Variants of an antibody Fv against TsaE

The target is the tRNA threonylcarbamoyladenosine biosynthesis protein TsaE from Bacteroidota.

Target sequence: MNITVNNLQELDTAARQILSNFPNDRIFLLYGDMGAGKTTLVNSFCRVLEVPDSTSSPTFSIVNEYSSPHGPIYHFDFYRLKHEEEALDMGYEDYFYTDAYCFVEWPEKISNLLPEKSRRITLTVVSPSSRTILVK

Starting Fv, numbered sequentially along each chain: VH: QVQLVQSGAEVKKPGASVKVSCKGSGYNFTSYFLHWVRQAPGQRLEWIGEIYPKFEKAKYNQKFKGRVTLTVDISASTAYMELSSLRSEDTAVYYCARALEGYYGVFAIWGQGTLVTVSS VL: DVVMTQSPLSLPVTPGEPASISCRSSQSLRYGRRHYRLNWYLQKPGQSPQLLIYGASKRASGVPDRFSGSGSGTDFTLKISRVEAEDVGVYYCMQGLETPYTFGQGTKVEIK

In silico complex, binder last:
């Protein structure tokens, strides 16, 4: 699946399309450079999943939990992780293997710990206002 | 309080179709996977398919190879299973089952069952 | 398709005694390092199935603590520490890892 988005409204549409095409997938791995829009895409997923307004990237924690009528949603940001063993210490498996939605930024920081069943999303900057979203 | 109420028993001839309904109440209908499972007399349970009502996306057991259609009417909080080209071996009790919160492959709430009899 | 095999298929029990039911899958039901997609259901006479155990070992809401599940990989066990008259019925294991989801043959538990 390959989607081009040119604004935030199109990003929300893309998020709905991704979730609707993969309704059994719960773990979404978000790849892309700093500033590519990974956190913004997580906010779009949360809106589609009816999370109350206002989500942001975790600034001081590895994981944030949000409530939704579709179950709990976990937003991971591994950017500041120094060693992947830190994910083991925080008990990442308690989140990944409950069928709860997990949106994972910087999954390459835990490449040896990534689940077998996951959906890979790569954001690429095309222009200041445009992104391509590749879903594998 | 959470309930799944199914339509009544049906008697059909071979080659006909049947459409079984499953009305959910006491919960947010769009937030849970709904599954269909059947049990022929004296046989094990057999999974037919699932639908996620929010996105109206269905997945089927290939054993039924295009004979089954799962749909929902969200405004009525009702799911439907239609089975076509009926055969005598399709005689079974048909159940709908709702997934456990936060899961899609765990059947937490079951309807009362609908007997479908296929006889010539 | 993942084949689920239960043993025994018929289990006459005396009330107050323990009971044990085996379930074996044709492939690993592992999901992650310590998690397994194995569920147990009870179908009492004339009733719909009801969920007892999910994730191999987690009791569903309202299920008495005399029911316990264990196992890993391909081999799983349901135990009833003290069988009660209300526990009669057919017990099914089910794998929830891969579609089509598949059930064991059932184990009929009855009072002897």
């Amino acid at each position: 699946m390959n989607i081009t988005v040119n604004n935030l409204q199109e990003l929300d549409t893309a998020a709905r399309q991704i979730l609707s095409n993969f309704p059994n997938d719960r773990i979404f791995l978000l790849y892309g450079d700093m500033g590519a829009g990974k956190t913004t895409l997580v906010n779009s997923f949360c809106r589609v999943l009816e999370v109350p307004d206002s989500t942001s990237s975790p600034t001081f924690s590895i994981v944030n939990e949000y409530s939704s009528p579709h179950g709990p949603i976990y937003h991971f940001d591994f950017y500041r992780l120094k060693h992947e063993e830190e994910a083991l210490d925080m008990g990442y498996e308690d989140y990944f293997y409950t069928d709860a939605y997990c949106f994972v930024e910087w999954p390459e920081k835990i490449s040896n710990l990534l689940p077998e069943k996951s959906r890979r999303i790569t954001l690429t900057v095309v222009s200041p206002s445009s992104r391509t979203i590749l879903v594998k | 309080q959470v309930q799944l109420v199914q339509s009544g028993a049906e008697v059909k001839k071979p080659g006909a179709s049947v459409k079984v309904s499953c009305k959910g109440s006491g919960y947010n209908f769009t937030s849970y996977f709904l599954h269909w499972v059947r049990q022929a007399p004296g046989q094990r349970l057999e999974w037919i398919g699932e639908i996620y009502p929010k996105f109206e996306k269905a997945k089927y057991n290939q054993k039924f190879k295009g004979r089954v259609t799962l749909t929902v009417d969200i405004s009525a909080s009702t799911a439907y299973m239609e089975l076509s080209s009926l055969r005598s071996e399709d005689t079974a009790v048909y159940y709908c089952a709702r997934a456990l919160e936060g899961y899609y492959g765990v059947f937490a709430i079951w309807g009362q069952g609908t007997l479908v009899t296929v006889s010539s | 398709d993942v084949v689920m095999t239960q043993s025994p298929l018929s289990l006459p029990v005396t009330p107050g005694e323990p009971a044990s039911i085996s379930c074996r899958s044709s492939q690993s039901l592992r999901y992650g390092r310590r998690h397994y997609r194995l569920n147990w259901y009870l179908q009492k006479p004339g009733q719909s199935p009801q969920l007892l155990i999910y994730g191999a070992s987690k009791r569903a809401s309202g299920v008495p603590d005399r029911f316990s599940g264990s196992g890993s990989g391909t081999d799983f066990t349901l135990k009833i520490s003290r069988v009660e008259a209300e526990d009669v019925g057919v017990y099914y294991c089910m794998q929830g890892l891969e579609t089509p989801y598949t059930f064991g043959q059932g184990t009929k538990v009855e009072i002897k």

All structures and binding outcomes here are computed predictions, not measurements.

In the starting design, our first reference, VL Arg33 lies against target Glu93, forming a salt bridge and a hydrogen bond from its own backbone. Would you call VL R33Y a gain or a loss for predicted binding?

Result: Seemingly a large loss. The variant cannot be placed on the target with confidence. A rigid, neutral ring is probably a poor substitute for a flexible, positive side chain beside a carboxylate.

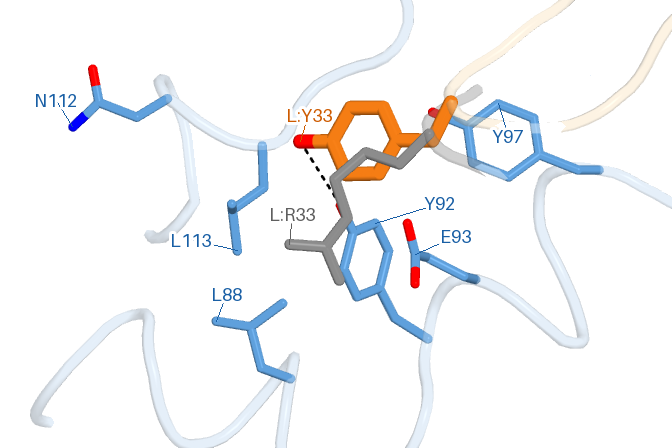
VL R33Y near target Tyr92, Glu93 and Tyr97, with the old side chain gray, the new one orange and target residues blue. Throughout, dashed lines are the polar contacts of just the one model drawn; only those that persist from model to model count as bonds in the text.

VL Tyr31 rests against target Tyr97 and Lys117. Is predicted binding lower or higher after VL Y31N?

Result: Much lower. No reliable binding arrangement emerges. Asparagine is short and polar, and likely cannot replace the broad face that tyrosine offers to a neighboring ring and a lysine's carbon chain.

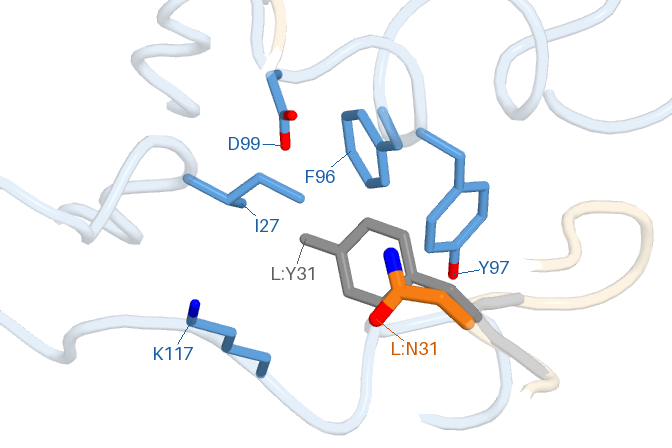
VL Y31N, overlaid on the reference pose, near target Phe96, Tyr97 and Lys117.

VH Phe55 sits against target Leu19, Ser20 and Val48. Is there any predicted binding benefit from VH F55Y?

Result: None; it is predicted to be a severe liability. One added hydroxyl leaves the pose uncertain. This largely nonpolar patch may have neither room nor a hydrogen-bond partner for it.

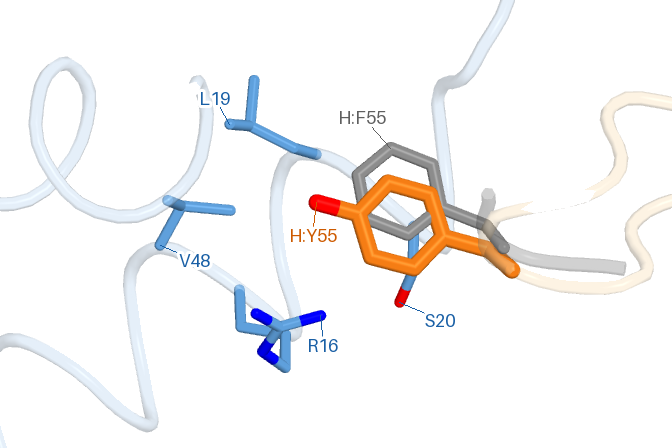
VH F55Y, overlaid on the reference pose, near target Arg16, Leu19, Ser20 and Val48.

VH Glu101 only grazes target Gly71. In your view, is VH E101Q a gain or a loss for predicted binding?

Result: Seemingly a gain, and this variant becomes the reference. Gln101 brushes target Ser68, Pro69 and Gly71, while VH Tyr103 loses contact with target Thr98. These faint contacts do not explain the gain, though removing a negative charge at the interface may help.

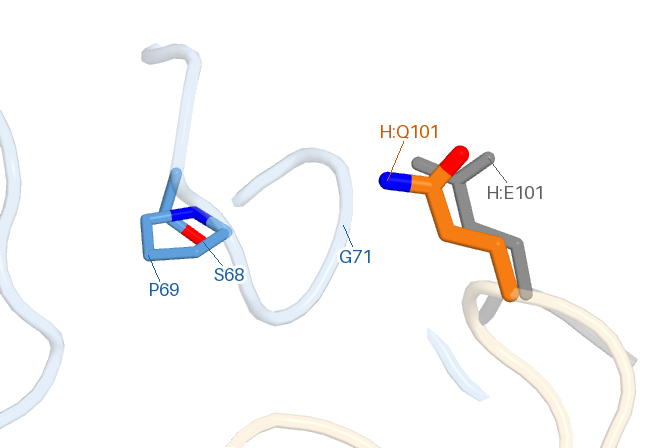
VH E101Q beside target Ser68, Pro69 and Gly71.

VH Gly102 makes only glancing contact with target His70, Asp99 and Ala100. Is modelled binding lower or higher after VH G102Q?

Result: Much higher, and the reference now carries VH E101Q/G102Q. Gln102 fits against target Pro72, Asp99 and Ala100. Its backbone hydrogen-bonds to target Arg26, and its side chain to the backbone of target Thr98. VH Tyr103 also regains its contact with that threonine. Glutamine appears to fill space that glycine leaves empty while satisfying nearby polar groups.

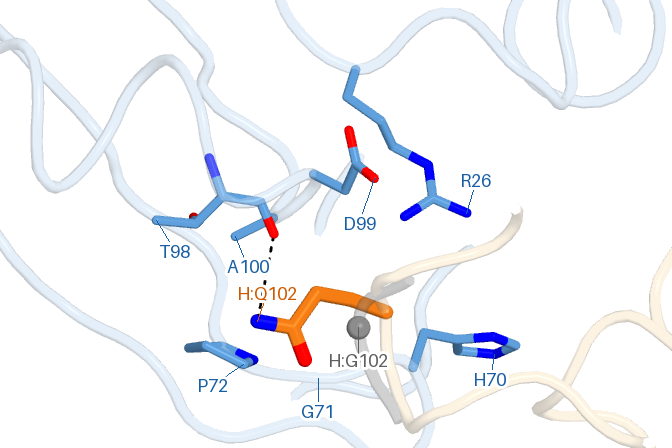
VH G102Q among target Arg26, Pro72, Thr98, Asp99 and Ala100.

In this reference, VH Phe55 touches target Arg16 as well as Leu19, Ser20 and Val48. Does VH F55Y bring any predicted benefit on this background?

Result: None; it is again a severe liability in the prediction, with no dependable pose. The repeat suggests that the trouble is local to the hydroxyl and is not offset by the CDR-H3 mutations.

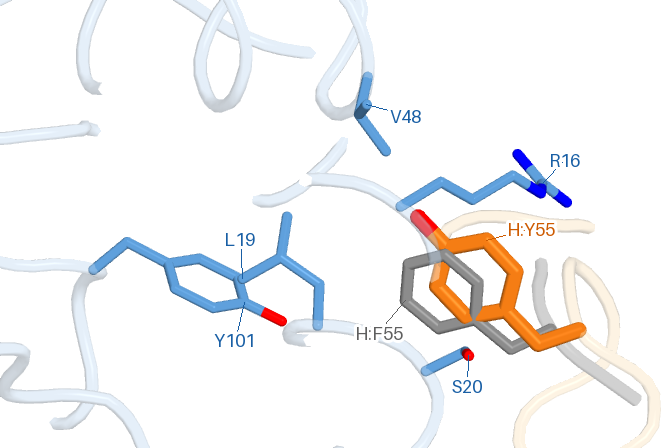
VH F55Y, overlaid on the reference pose, near target Arg16, Leu19, Ser20, Val48 and Tyr101.

VH Phe33 covers target Pro23 and Asn24. Would you expect VH F33S to be a gain or a loss for binding?

Result: A large predicted loss. Ser33 keeps no steady contact with the target. VH Ser31 also loses target His70, and VH Lys57 shifts from target Pro23 to Ser20. Serine is probably too small to reach the surface the ring covers.

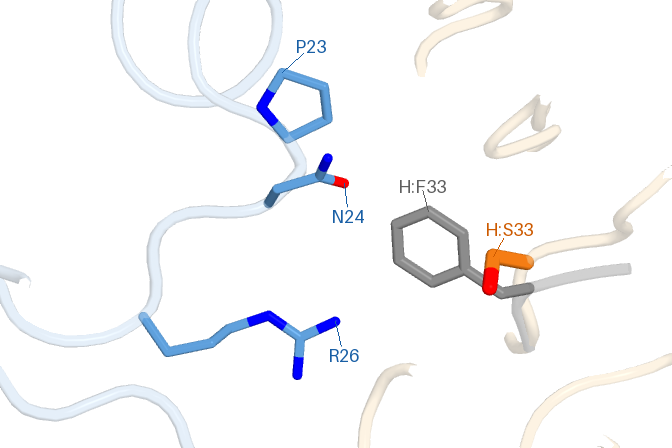
VH F33S beside target Pro23, Asn24 and Arg26.

VL Arg33 still meets target Glu93 through packing, a salt bridge and a backbone hydrogen bond. Is predicted binding lower or higher after VL R33K?

Result: Neither; it is essentially the same, and the reference keeps arginine. Lys33 lies against target Glu93 without either bond, and VH Gln102 gains packing against target Thr98. Set beside the tyrosine variant, this suggests that a long, flexible, positive side chain matters more than those particular bonds.

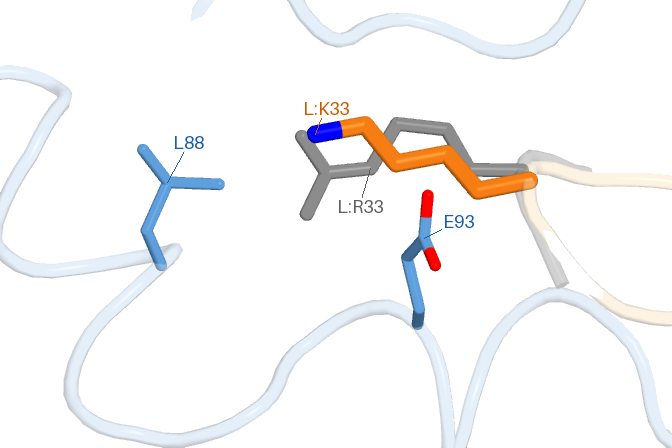
VL R33K beside target Leu88 and Glu93.

Consider again VH Phe33, over target Pro23 and Asn24. Is any binding benefit expected from VH F33T?

Result: None; it is a major predicted liability. Thr33 has no consistent hold on the target, and VH Lys57 loses target Pro23. Threonine's extra methyl group over serine seems to be no replacement for a ring.

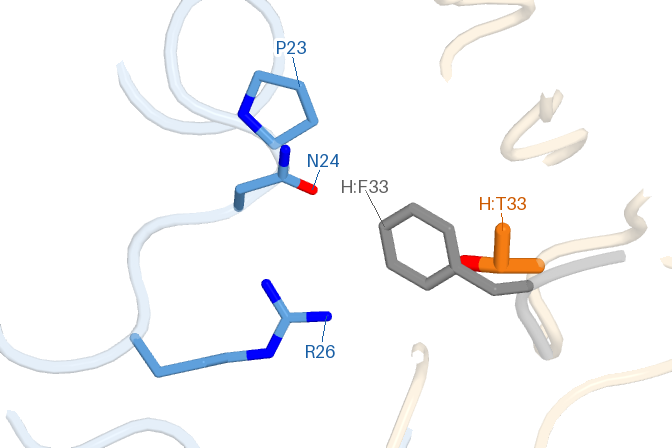
VH F33T beside target Pro23, Asn24 and Arg26.

VH Glu50 hydrogen-bonds to target Asn24. Would you judge VH E50R a gain or a loss for predicted binding?

Result: Seemingly a large loss. The model yields no trustworthy pose. Arginine reverses the charge, adds bulk and replaces a hydrogen-bond acceptor with donors, and any of these could upset the fit around target Asn24.

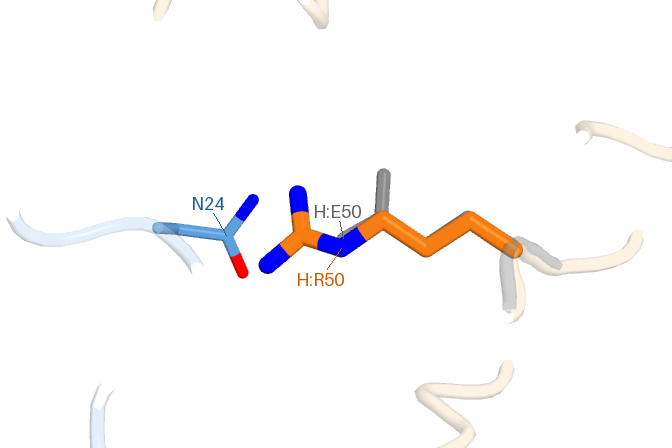
VH E50R, overlaid on the reference pose, beside target Asn24.

VH Phe55 nestles among target Arg16, Leu19, Ser20 and Val48. Is computed binding lower or higher after VH F55D?

Result: Far lower, and the Fv's placement becomes uncertain. Although aspartate could in principle pair with target Arg16, losing the ring and putting a charge against leucine and valine probably costs much more.

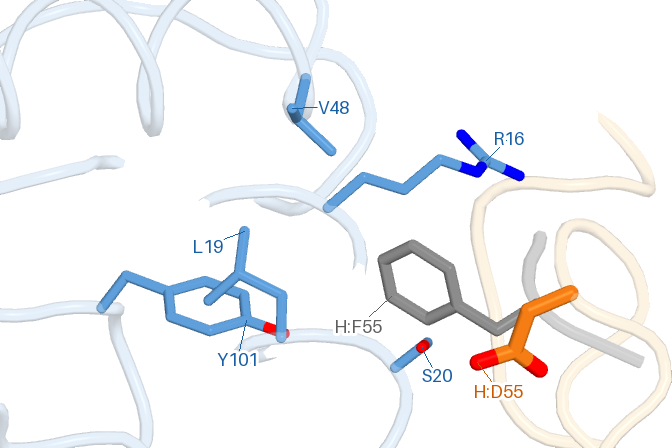
VH F55D, overlaid on the reference pose, near target Arg16, Leu19, Ser20 and Val48.

VH Lys57 leans on target Pro23. Is there any predicted benefit from VH K57Y?

Result: None; it is a predicted liability. Tyr57 still touches target Pro23, but VH Phe33 loses target Asn24. The ring finds no new partner and may disturb the packing next to it.

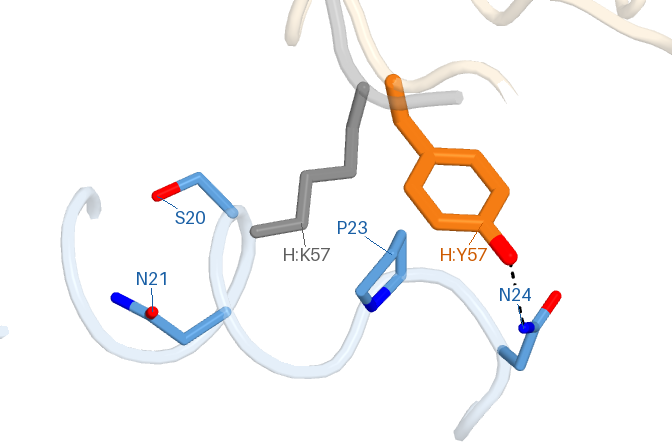
VH K57Y near target Ser20, Asn21, Pro23 and Asn24.

VH Gln102 contacts target Pro72, Asp99 and Ala100, with hydrogen bonds to target Arg26 and Thr98. Is VH Q102Y a gain or a loss for predicted binding, in your view?

Result: Seemingly a loss. Tyr102 presses against target Pro72, Thr98 and Ala100, but the hydrogen bonds are gone. Filling the space appears to be only part of what glutamine contributes.

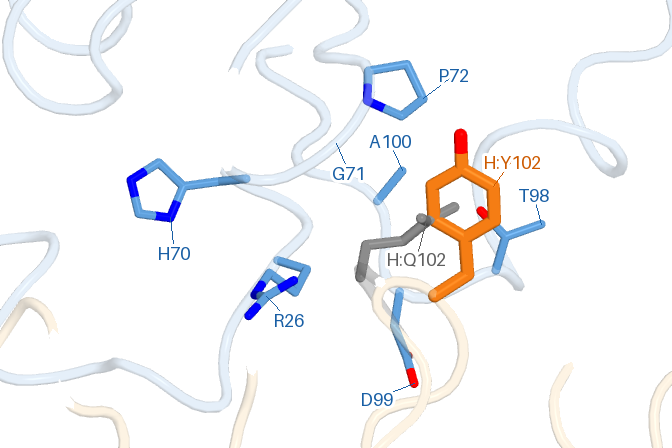
VH Q102Y among target Arg26, Pro72, Thr98, Asp99 and Ala100.

VH Lys54 forms a salt bridge with target Glu50, hydrogen-bonds to the backbone of target Val48 and touches target His70. Its own backbone hydrogen-bonds to target Arg16, whose positive charge lies close to the lysine's. Is predicted binding lower or higher after VH K54F?

Result: Higher, and the reference becomes VH K54F/E101Q/G102Q. Phe54 gives up the polar bonds and lies against target Glu50 and His70. VH Lys57 moves from target Pro23 to Ser20, and VH Gln102 loses target Ala100 but gains a backbone-to-backbone hydrogen bond with target Asp99. Ring packing and relief from charge repulsion plausibly outweigh the lost bonds.

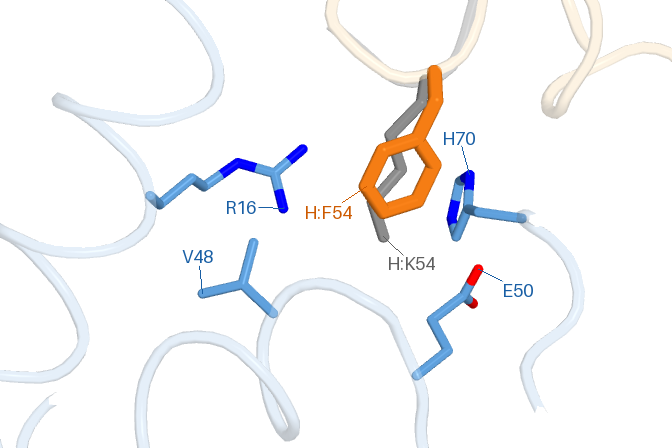
VH K54F among target Arg16, Val48, Glu50 and His70.

Next door, VH Phe55 still meets target Arg16, Leu19, Ser20 and Val48. Does VH F55M offer any modelled binding benefit?

Result: None; it is a major predicted liability. Met55 keeps only target Leu19 and Ser20. VH Lys57 picks up target Pro23 as VH Phe33 loses it, and VH Tyr52 loses its packing against target His70. Nonpolar character alone seems insufficient without the ring's shape.

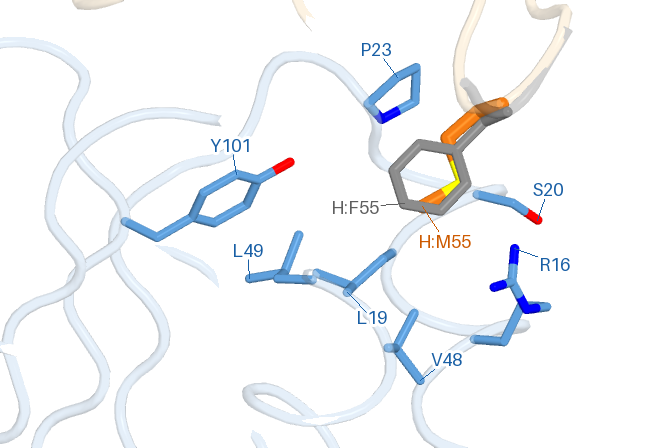
VH F55M near target Arg16, Leu19, Ser20, Pro23 and Val48.

VL Gly32 just skims target Tyr97. Would you call VL G32I a gain or a loss for predicted binding?

Result: Seemingly neither; it is a wash, and glycine stays. Ile32 rests on target Phe96 and Tyr97, and VL Arg37 gains a hydrogen bond to that tyrosine's backbone. VH Lys57 trades target Ser20 for Pro23 and a hydrogen bond to target Asn21, while VH Gln101 loses target Gly71. These changes may cancel, so added contact need not mean a better design.

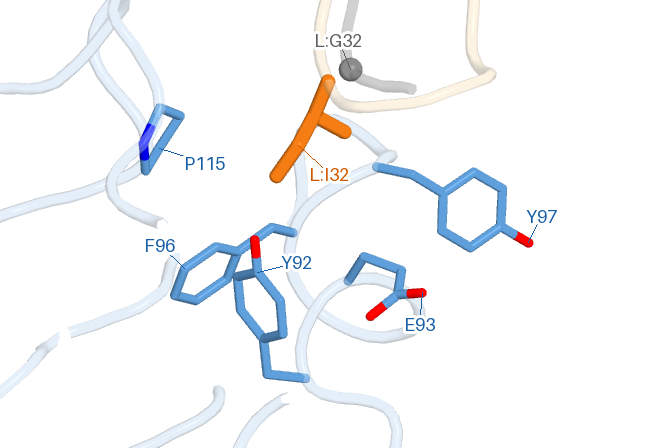
VL G32I near target Glu93, Phe96 and Tyr97.

VH Phe33 continues to cover target Pro23 and Asn24. Is predicted binding lower or higher after VH F33M?

Result: Lower. Met33 only grazes target Asn24, although VH Ser31 gains packing against target Pro69 and the backbone of VH Phe54 hydrogen-bonds to target Arg16. The drop is milder than with serine or threonine on the earlier reference, perhaps because methionine retains some nonpolar bulk.

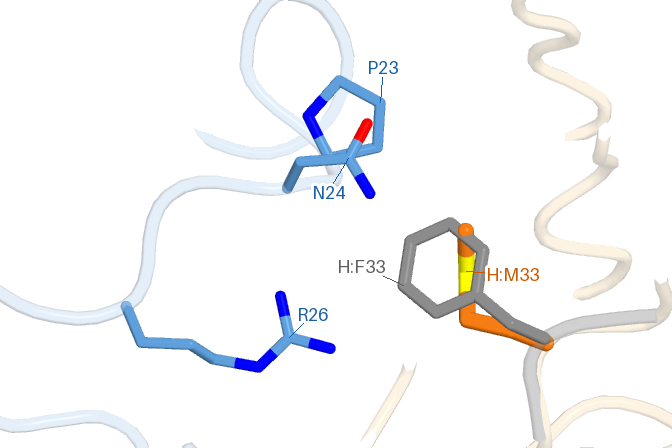
VH F33M beside target Pro23, Asn24 and Arg26.

The best design overall is VH K54F/E101Q/G102Q with VL unchanged. It ranks far above the start in predicted binding, and its interface is modelled with confidence.

Final sequence: VH: QVQLVQSGAEVKKPGASVKVSCKGSGYNFTSYFLHWVRQAPGQRLEWIGEIYPFFEKAKYNQKFKGRVTLTVDISASTAYMELSSLRSEDTAVYYCARALQQYYGVFAIWGQGTLVTVSS VL: DVVMTQSPLSLPVTPGEPASISCRSSQSLRYGRRHYRLNWYLQKPGQSPQLLIYGASKRASGVPDRFSGSGSGTDFTLKISRVEAEDVGVYYCMQGLETPYTFGQGTKVEIK

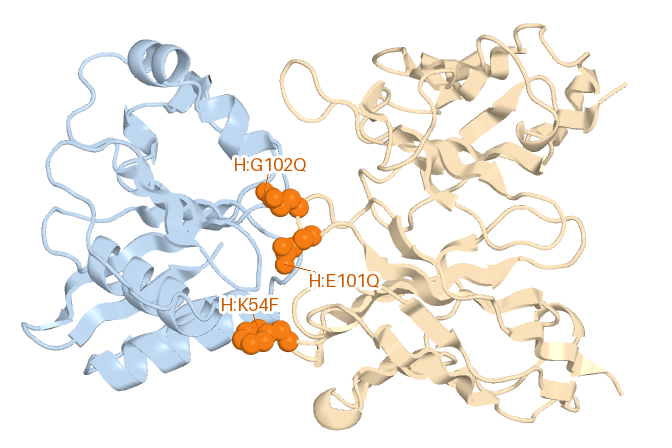
The whole final complex, with the target pale blue, the Fv pale orange and the side chains of VH K54F/E101Q/G102Q as orange spheres.

Against this target, the predictions favor phenylalanine at VH 55, on the helical patch around target Leu19 and Val48, and at VH 33, over target Pro23 and Asn24. They also prefer phenylalanine to lysine at VH 54, beside target Glu50 and His70. In CDR-H3 they favor neutral glutamine at both VH 101 and VH 102, the latter giving the largest gain. In the final model, VH Gln101 hydrogen-bonds to the backbone of target Pro69, while VH Gln102 rests on target Pro72 and pairs backbones with target Asp99.

The predictions also favor keeping VH Glu50 as a partner for target Asn24, VL Tyr31 against target Tyr97 and Lys117, and arginine or lysine at VL 33 beside target Glu93. VL 32 accepts either glycine or isoleucine. They disfavor trading the rings at VH 33, VH 55 or VL 31 for smaller or more flexible side chains, adding a hydroxyl or a negative charge at VH 55, and putting arginine at VH 50. Nor are rings welcome everywhere: tyrosine lowers predicted binding at VH 57, VH 102 and VL 33, where long, flexible, polar side chains fare better.